The target was a LysR family transcriptional regulator from a Bacteroidales bacterium.

Target sequence: MITDNRLKFFVAVAQSGSFTLAARKLGCSQPAVSQNIAQLESETGCTLFERGRGSVSLTPSGRIFYAYAGRILSLYESMARELSGQPAGQEPVLIDLGEGRSAEISVKDGKIQIGLNSVKY

Starting binder sequence: MSIKEDFKKLYKKYSKEFGDDYLGFAALQQKVHKILAKKYTKEEMLIIDDLIEEELDEFFAARQ

All structures, and all verdicts on whether binding rose, fell or held, were computed rather than measured.

The first mutant carried I52Q, L56E, F60Y and R63H, in and just beyond binder helix 3. Its parent, the starting design, could not be placed reliably on the target, so the original residues had no assignable contacts. When these mutations were applied, predicted binding went down. The mutant was also unplaced, leaving no structural explanation.

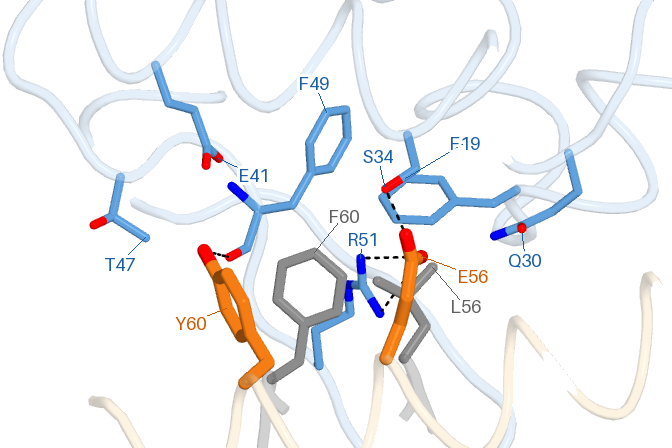
L56E and F60Y near target Phe19, Gln30, Ser34 and Arg51, with old side chains gray, new ones orange and target residues blue. These views use one predicted model apiece and draw its polar contacts as dashes; only those that persist from model to model count as bonds in the text.

E53L and D57N removed two acidic side chains from helix 3 of the same parent. The pair compromised predicted affinity. No dependable binding mode emerged to show why.

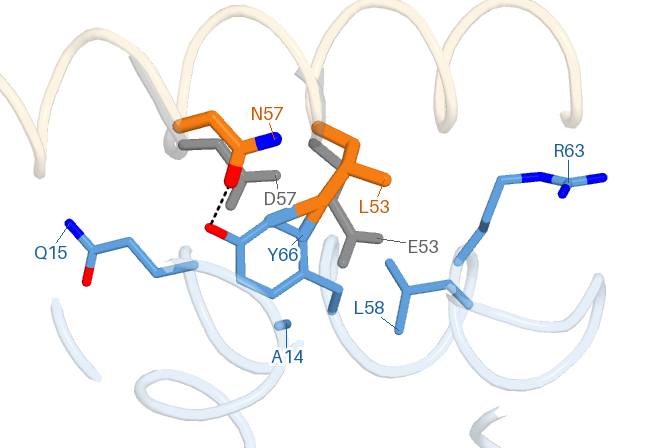
E53L and D57N near target Gln15, Arg63 and Tyr66, with the parent overlaid on the mutant's pose.

L23D and Q30M in helix 2 were combined with I52V in helix 3 and R63K in the tail. The model expected binding to fall. The mutations added an acid and shortened a hydrophobic side chain, but neither could be tied to a target contact.

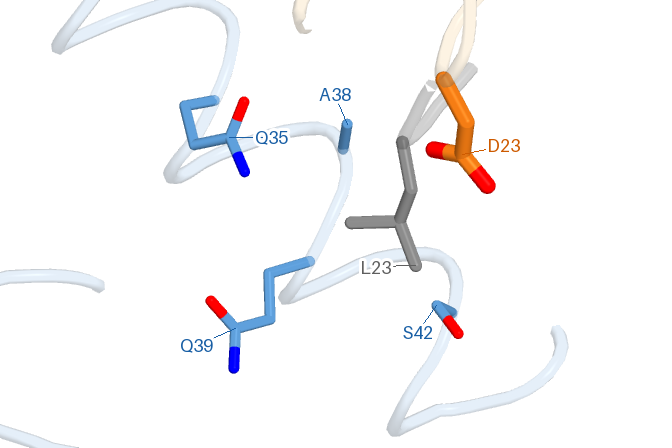
L23D near target Gln35, Ala38 and Gln39.

L56Y and A61E introduced an aromatic ring and a negative charge into helix 3. Weaker binding was computed. The binder's position remained uncertain, as did the cause.

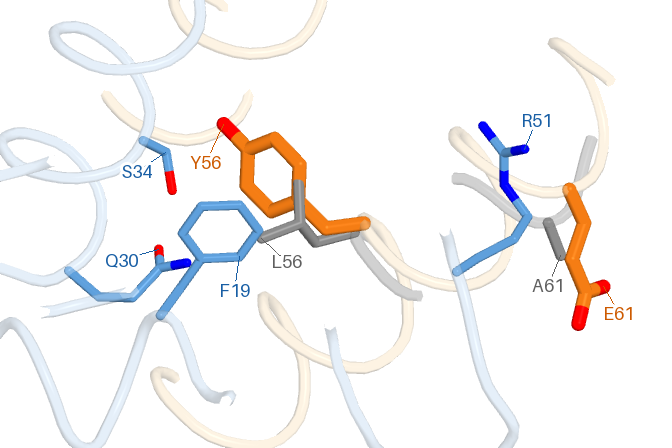
L56Y and A61E near target Phe19, Gln30, Ser34 and Arg51.

E53Q and A61N placed neutral amides in helix 3. This mutant was expected to bind more weakly than the parent. It offered no trustworthy contacts to interpret.

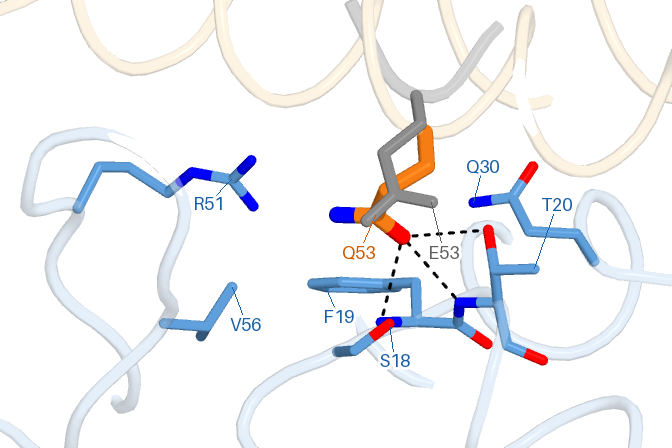
E53Q near target Ser18, Phe19, Thr20 and Gln30.

L56M and D57Y in helix 3 were joined by R63E and Q64E, which made the tail acidic. In predicted binding, the mutant underperformed the parent. Its interface was unresolved, so the effects of charge and size could not be separated.

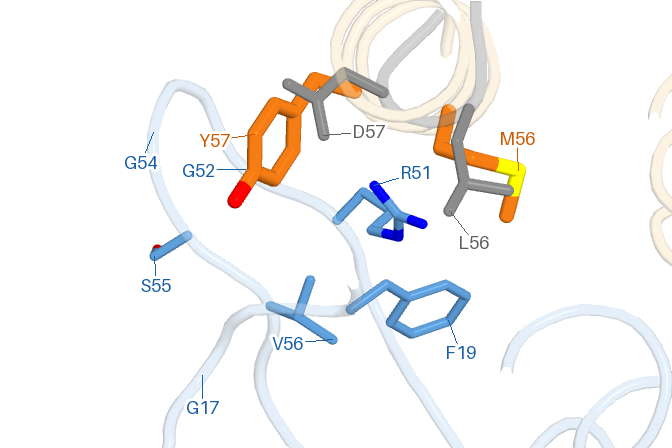
D57Y and L56M near target Phe19, Arg51 and Gly54.

L23D and A61E each exchanged a nonpolar residue for an acid, in helices 2 and 3 respectively. With these applied, modelled binding declined. Both had appeared in earlier, weaker mutants, but neither had been tested alone and no contacts explained the loss.

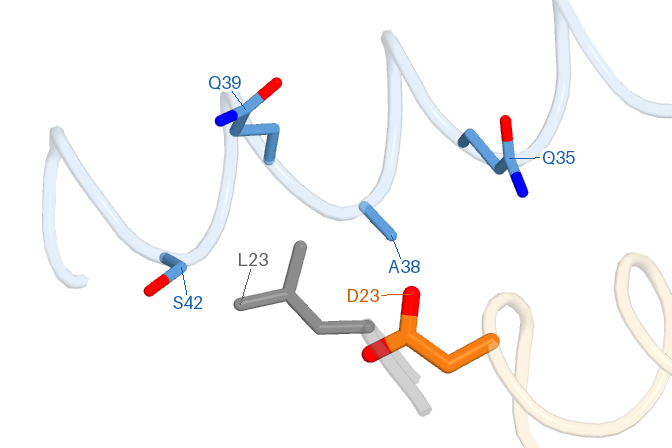
L23D near target Gln35, Ala38 and Ser42.

L23D was next paired with Q29F in helix 2, along with I52T and R63K. The set reduced predicted affinity, again without a credible docking position. Every mutant containing Asp23 had fared poorly, though always with other mutations present.

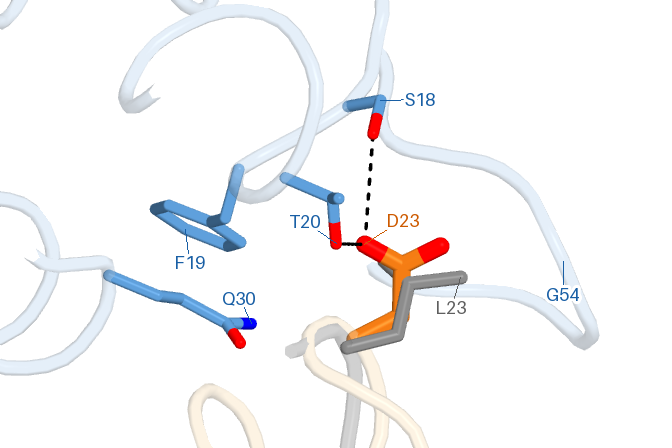
L23D near target Phe19, Thr20 and Gln30, with the parent overlaid on the mutant's pose.

A26S added a hydroxyl to helix 2, and L56M exchanged one hydrophobic residue for another in helix 3. The model expected binding to hold at about the same level. These conservative mutations left the placement unsettled, and the parent was retained.

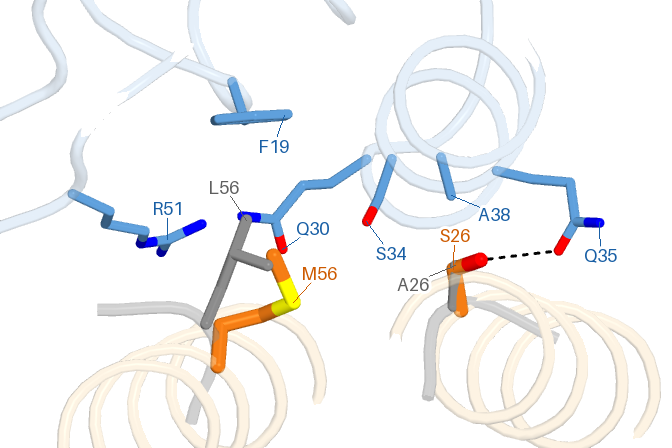
A26S and L56M near target Phe19, Ser34 and Gln35.

Y22Q and A27D made helix 2 more polar, while E53D and L56W shortened one helix 3 side chain and enlarged another. The calculation gave weaker binding. No reliable interface was available to account for it.

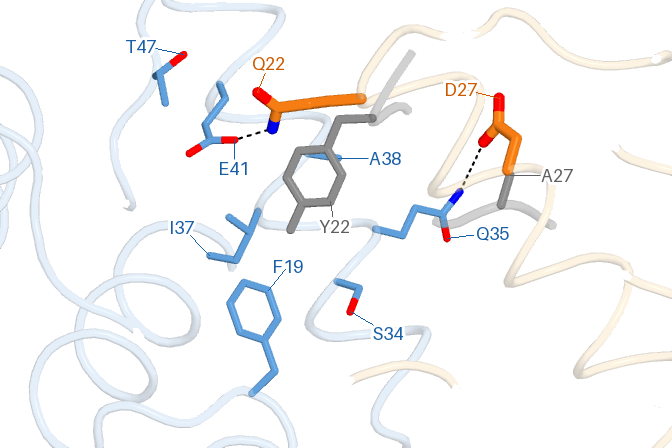
Y22Q and A27D near target Phe19, Ser34, Gln35 and Ala38.

Y22M and Q29A replaced two helix 2 residues that still had no established partners. The mutant was expected to bind far more tightly than the parent, and it adopted a well-defined pose. Binder Met22 lay against target Phe19, Ser34 and Ala38, and binder Ala29 against target Pro31. Met probably supplied an adaptable nonpolar surface, while the small Ala may have let the helix approach the proline, although neither contribution was isolated. This mutant became the parent.

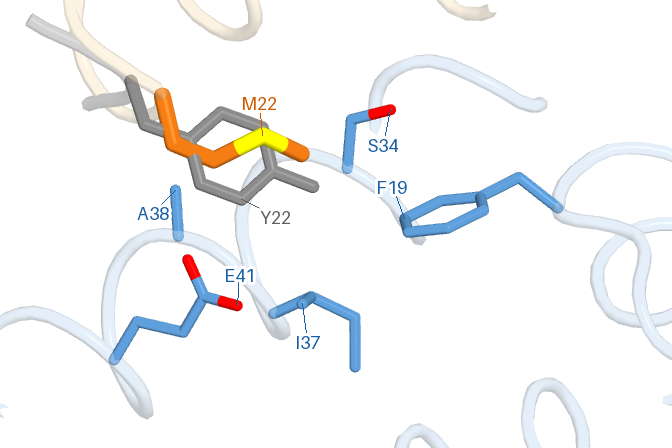
Y22M near target Phe19, Ser34, Ile37 and Ala38.

A29Y and E53A altered the binder residue resting on target Pro31 and a glutamate in helix 3. That Glu53 had hydrogen-bonded to target Ser18, Thr20 and Gln30 and to the backbone of Phe19 and Thr20, against which it also packed. Predicted binding fell far short of the parent's, and the defined pose was lost. Tyr may have been too large beside the proline, consistent with the unplaced Gln29 and Phe29 designs, and an Ala side chain could not form the glutamate's hydrogen bonds. Either might have been responsible.

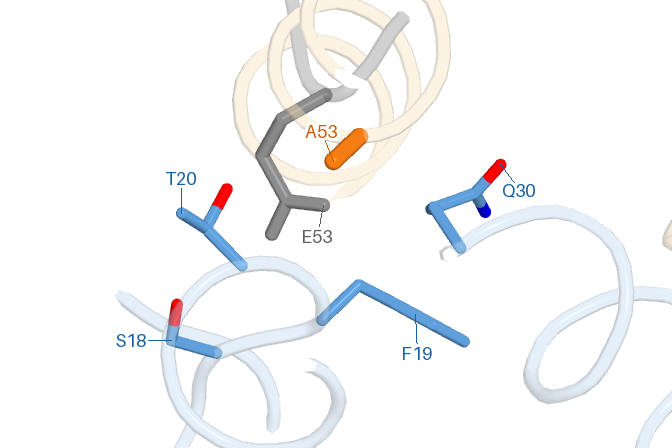
E53A near target Ser18, Phe19, Thr20 and Gln30.

M22W, A26I, E53Q and L56E were then combined. In the parent, Met22 had contacted target Phe19, Ser34 and Ala38, and Ala26 had touched Ser34 and Gln35. Binder Glu53 had bonded around target Thr20, and Leu56 had rested on target Phe19. When these mutations were applied, predicted binding went up.

Binder Trp22 covered target Ser34, Ile37, Ala38 and Arg51, while Ile26 kept the alanine's partners. Binder Gln53 retained only the packing on target Thr20 and the hydrogen bond to target Gln30, and Glu56 hydrogen-bonded to target Gln30 and Ser34. The binder's own Gln30 gained a hydrogen bond to target Gln35. Meanwhile, binder Leu23 and Phe25 lost their packing on target Ala38 and Ser34, respectively, and binder Asp49 lost a backbone hydrogen bond with target Thr20.

Larger nonpolar side chains and the new polar bonds plausibly outweighed these losses. E53Q and L56E had each occurred in weaker mutants of the starting design, so any benefit from them appeared to depend on context. All four mutations were carried forward in the new parent.

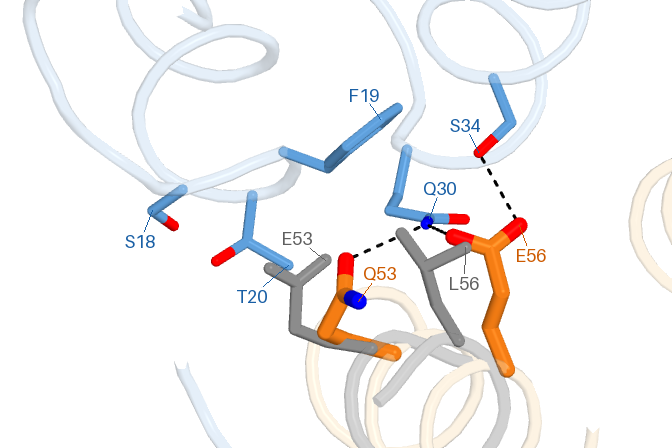
E53Q and L56E near target Phe19, Thr20, Gln30 and Ser34.

I26Y, Q30Y, D49Y and D57H put rings on both helices. Binder Ile26 had packed against target Ser34 and Gln35, and binder Gln30 had touched Pro31 and hydrogen-bonded to Gln35. Binder Asp49 had contacted target Ser29 and Gln30, bonding to the latter's backbone, whereas Asp57 only grazed target Gly54. The mutations severely compromised predicted affinity, and the binder could no longer be placed. Crowding by the tyrosines and disrupted hydrogen bonds were both plausible causes.

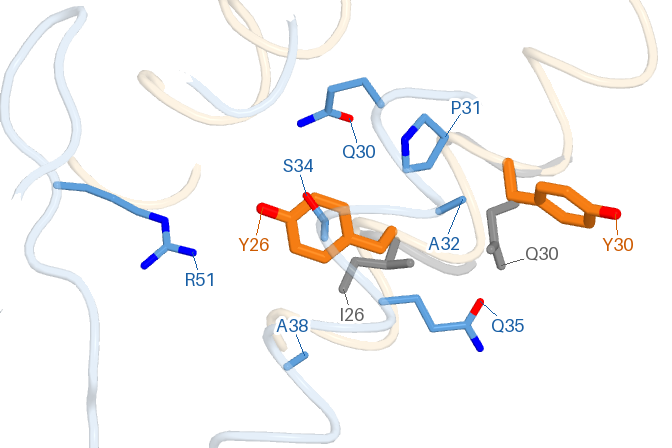
I26Y and Q30Y near target Pro31, Ser34 and Gln35, with the mutant overlaid on the parent's pose.

L23N and F60Q substituted amides for Leu23, which brushed target Ala38, and Phe60, which lay against target Arg51. The model expected binding to fall sharply. Asn23 had no persistent partner, and Gln60 made only marginal contact with the arginine. Binder Asp50 gained a hydrogen bond to target Thr20, but packing was lost between binder Trp22 and target Ile37, Ile26 and target Ser34, and His33 and target Pro31. Removing the aromatic face from the arginine may have loosened the wider interface, though L23N could also have contributed.

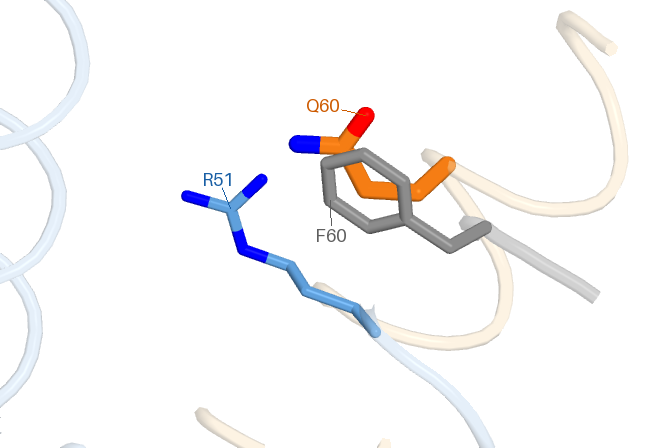
F60Q beside target Arg51.

D49Q and D57S neutralized two helix 3 aspartates, the first hydrogen-bonded to the backbone of target Gln30 and the second at the fringe near target Gly54. Much weaker binding was computed, with no stable pose. Asp49 was the likelier source, since it had the closer contacts and a short carboxylate is well suited to accepting a backbone hydrogen bond.

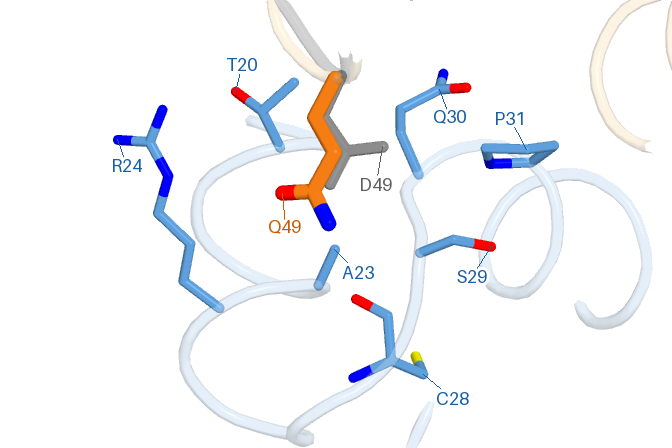
D49Q near target Ser29, Gln30 and Pro31, with the mutant overlaid on the parent's pose.

Q30M, D49N, E56D and D57E changed the binder's hydrogen-bond partners for target Gln35, Gln30 and Ser34, together with the peripheral Asp57. This mutant was expected to bind far more weakly than the parent, and its placement became uncertain. Met could not replace the amide's bond, Asn lacked the charge, and Asp56 may have been too short to reach. Tyr, Gln and Asn at position 49 had all accompanied loss of the pose, suggesting a need for Asp, although position 57 changed each time too.

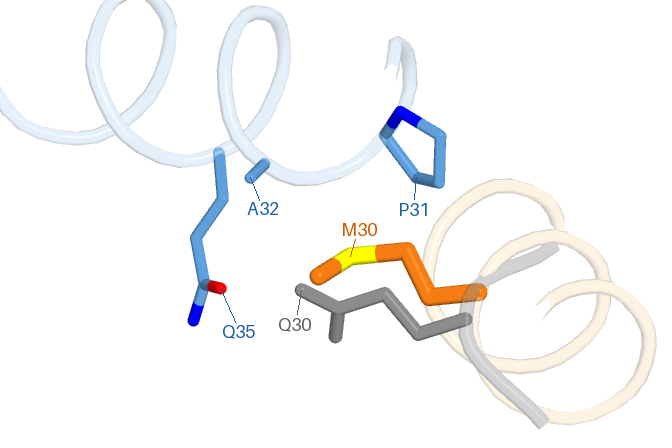
Q30M near target Pro31, Ala32 and Gln35, with the mutant overlaid on the parent's pose.

The best design overall differed from the start by Y22W, A26I, Q29A, E53Q and L56E. It had a confidently modelled interface and far stronger predicted binding.

Final binder sequence: MSIKEDFKKLYKKYSKEFGDDWLGFIALAQKVHKILAKKYTKEEMLIIDDLIQEEEDEFFAARQ

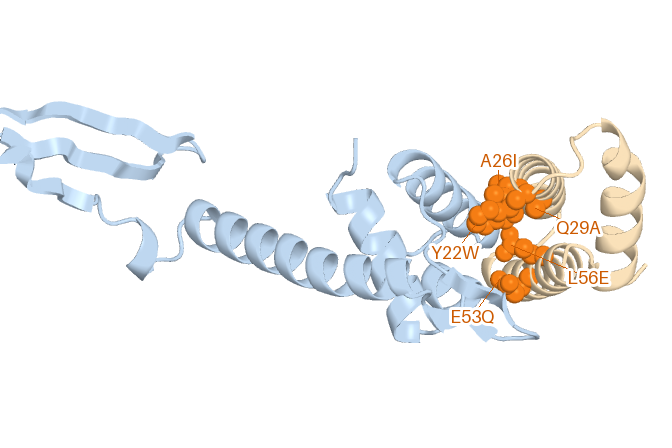
The final complex, with the target pale blue, the binder pale orange and side chains that differ from the start shown as orange spheres.

The predictions favored a binder that laid nonpolar side chains from helix 2 along the target helix running from Pro31 to Ala38. This meant a large residue such as Trp at position 22, Ile at 26 and a small Ala at 29. Binder Gln30, His33 and Ile52 also packed around target Pro31, with that glutamine bonding to target Gln35.

On helix 3, the favored arrangement was largely polar: Asp49 at the backbone of target Gln30, Gln or Glu at 53 by target Thr20 and Gln30, and Glu56 reaching target Gln30 and Ser34. Target Arg24 was met by binder Leu46 and a salt bridge from Asp50, and target Arg51 by the rings of Trp22 and Phe60. Subject to mutations having been tested only in groups, the predictions argued against aromatic bulk at binder positions 26, 29 and 30, polar replacements for Leu23 and Phe60, Ala at 53, and any replacement tried for Asp49.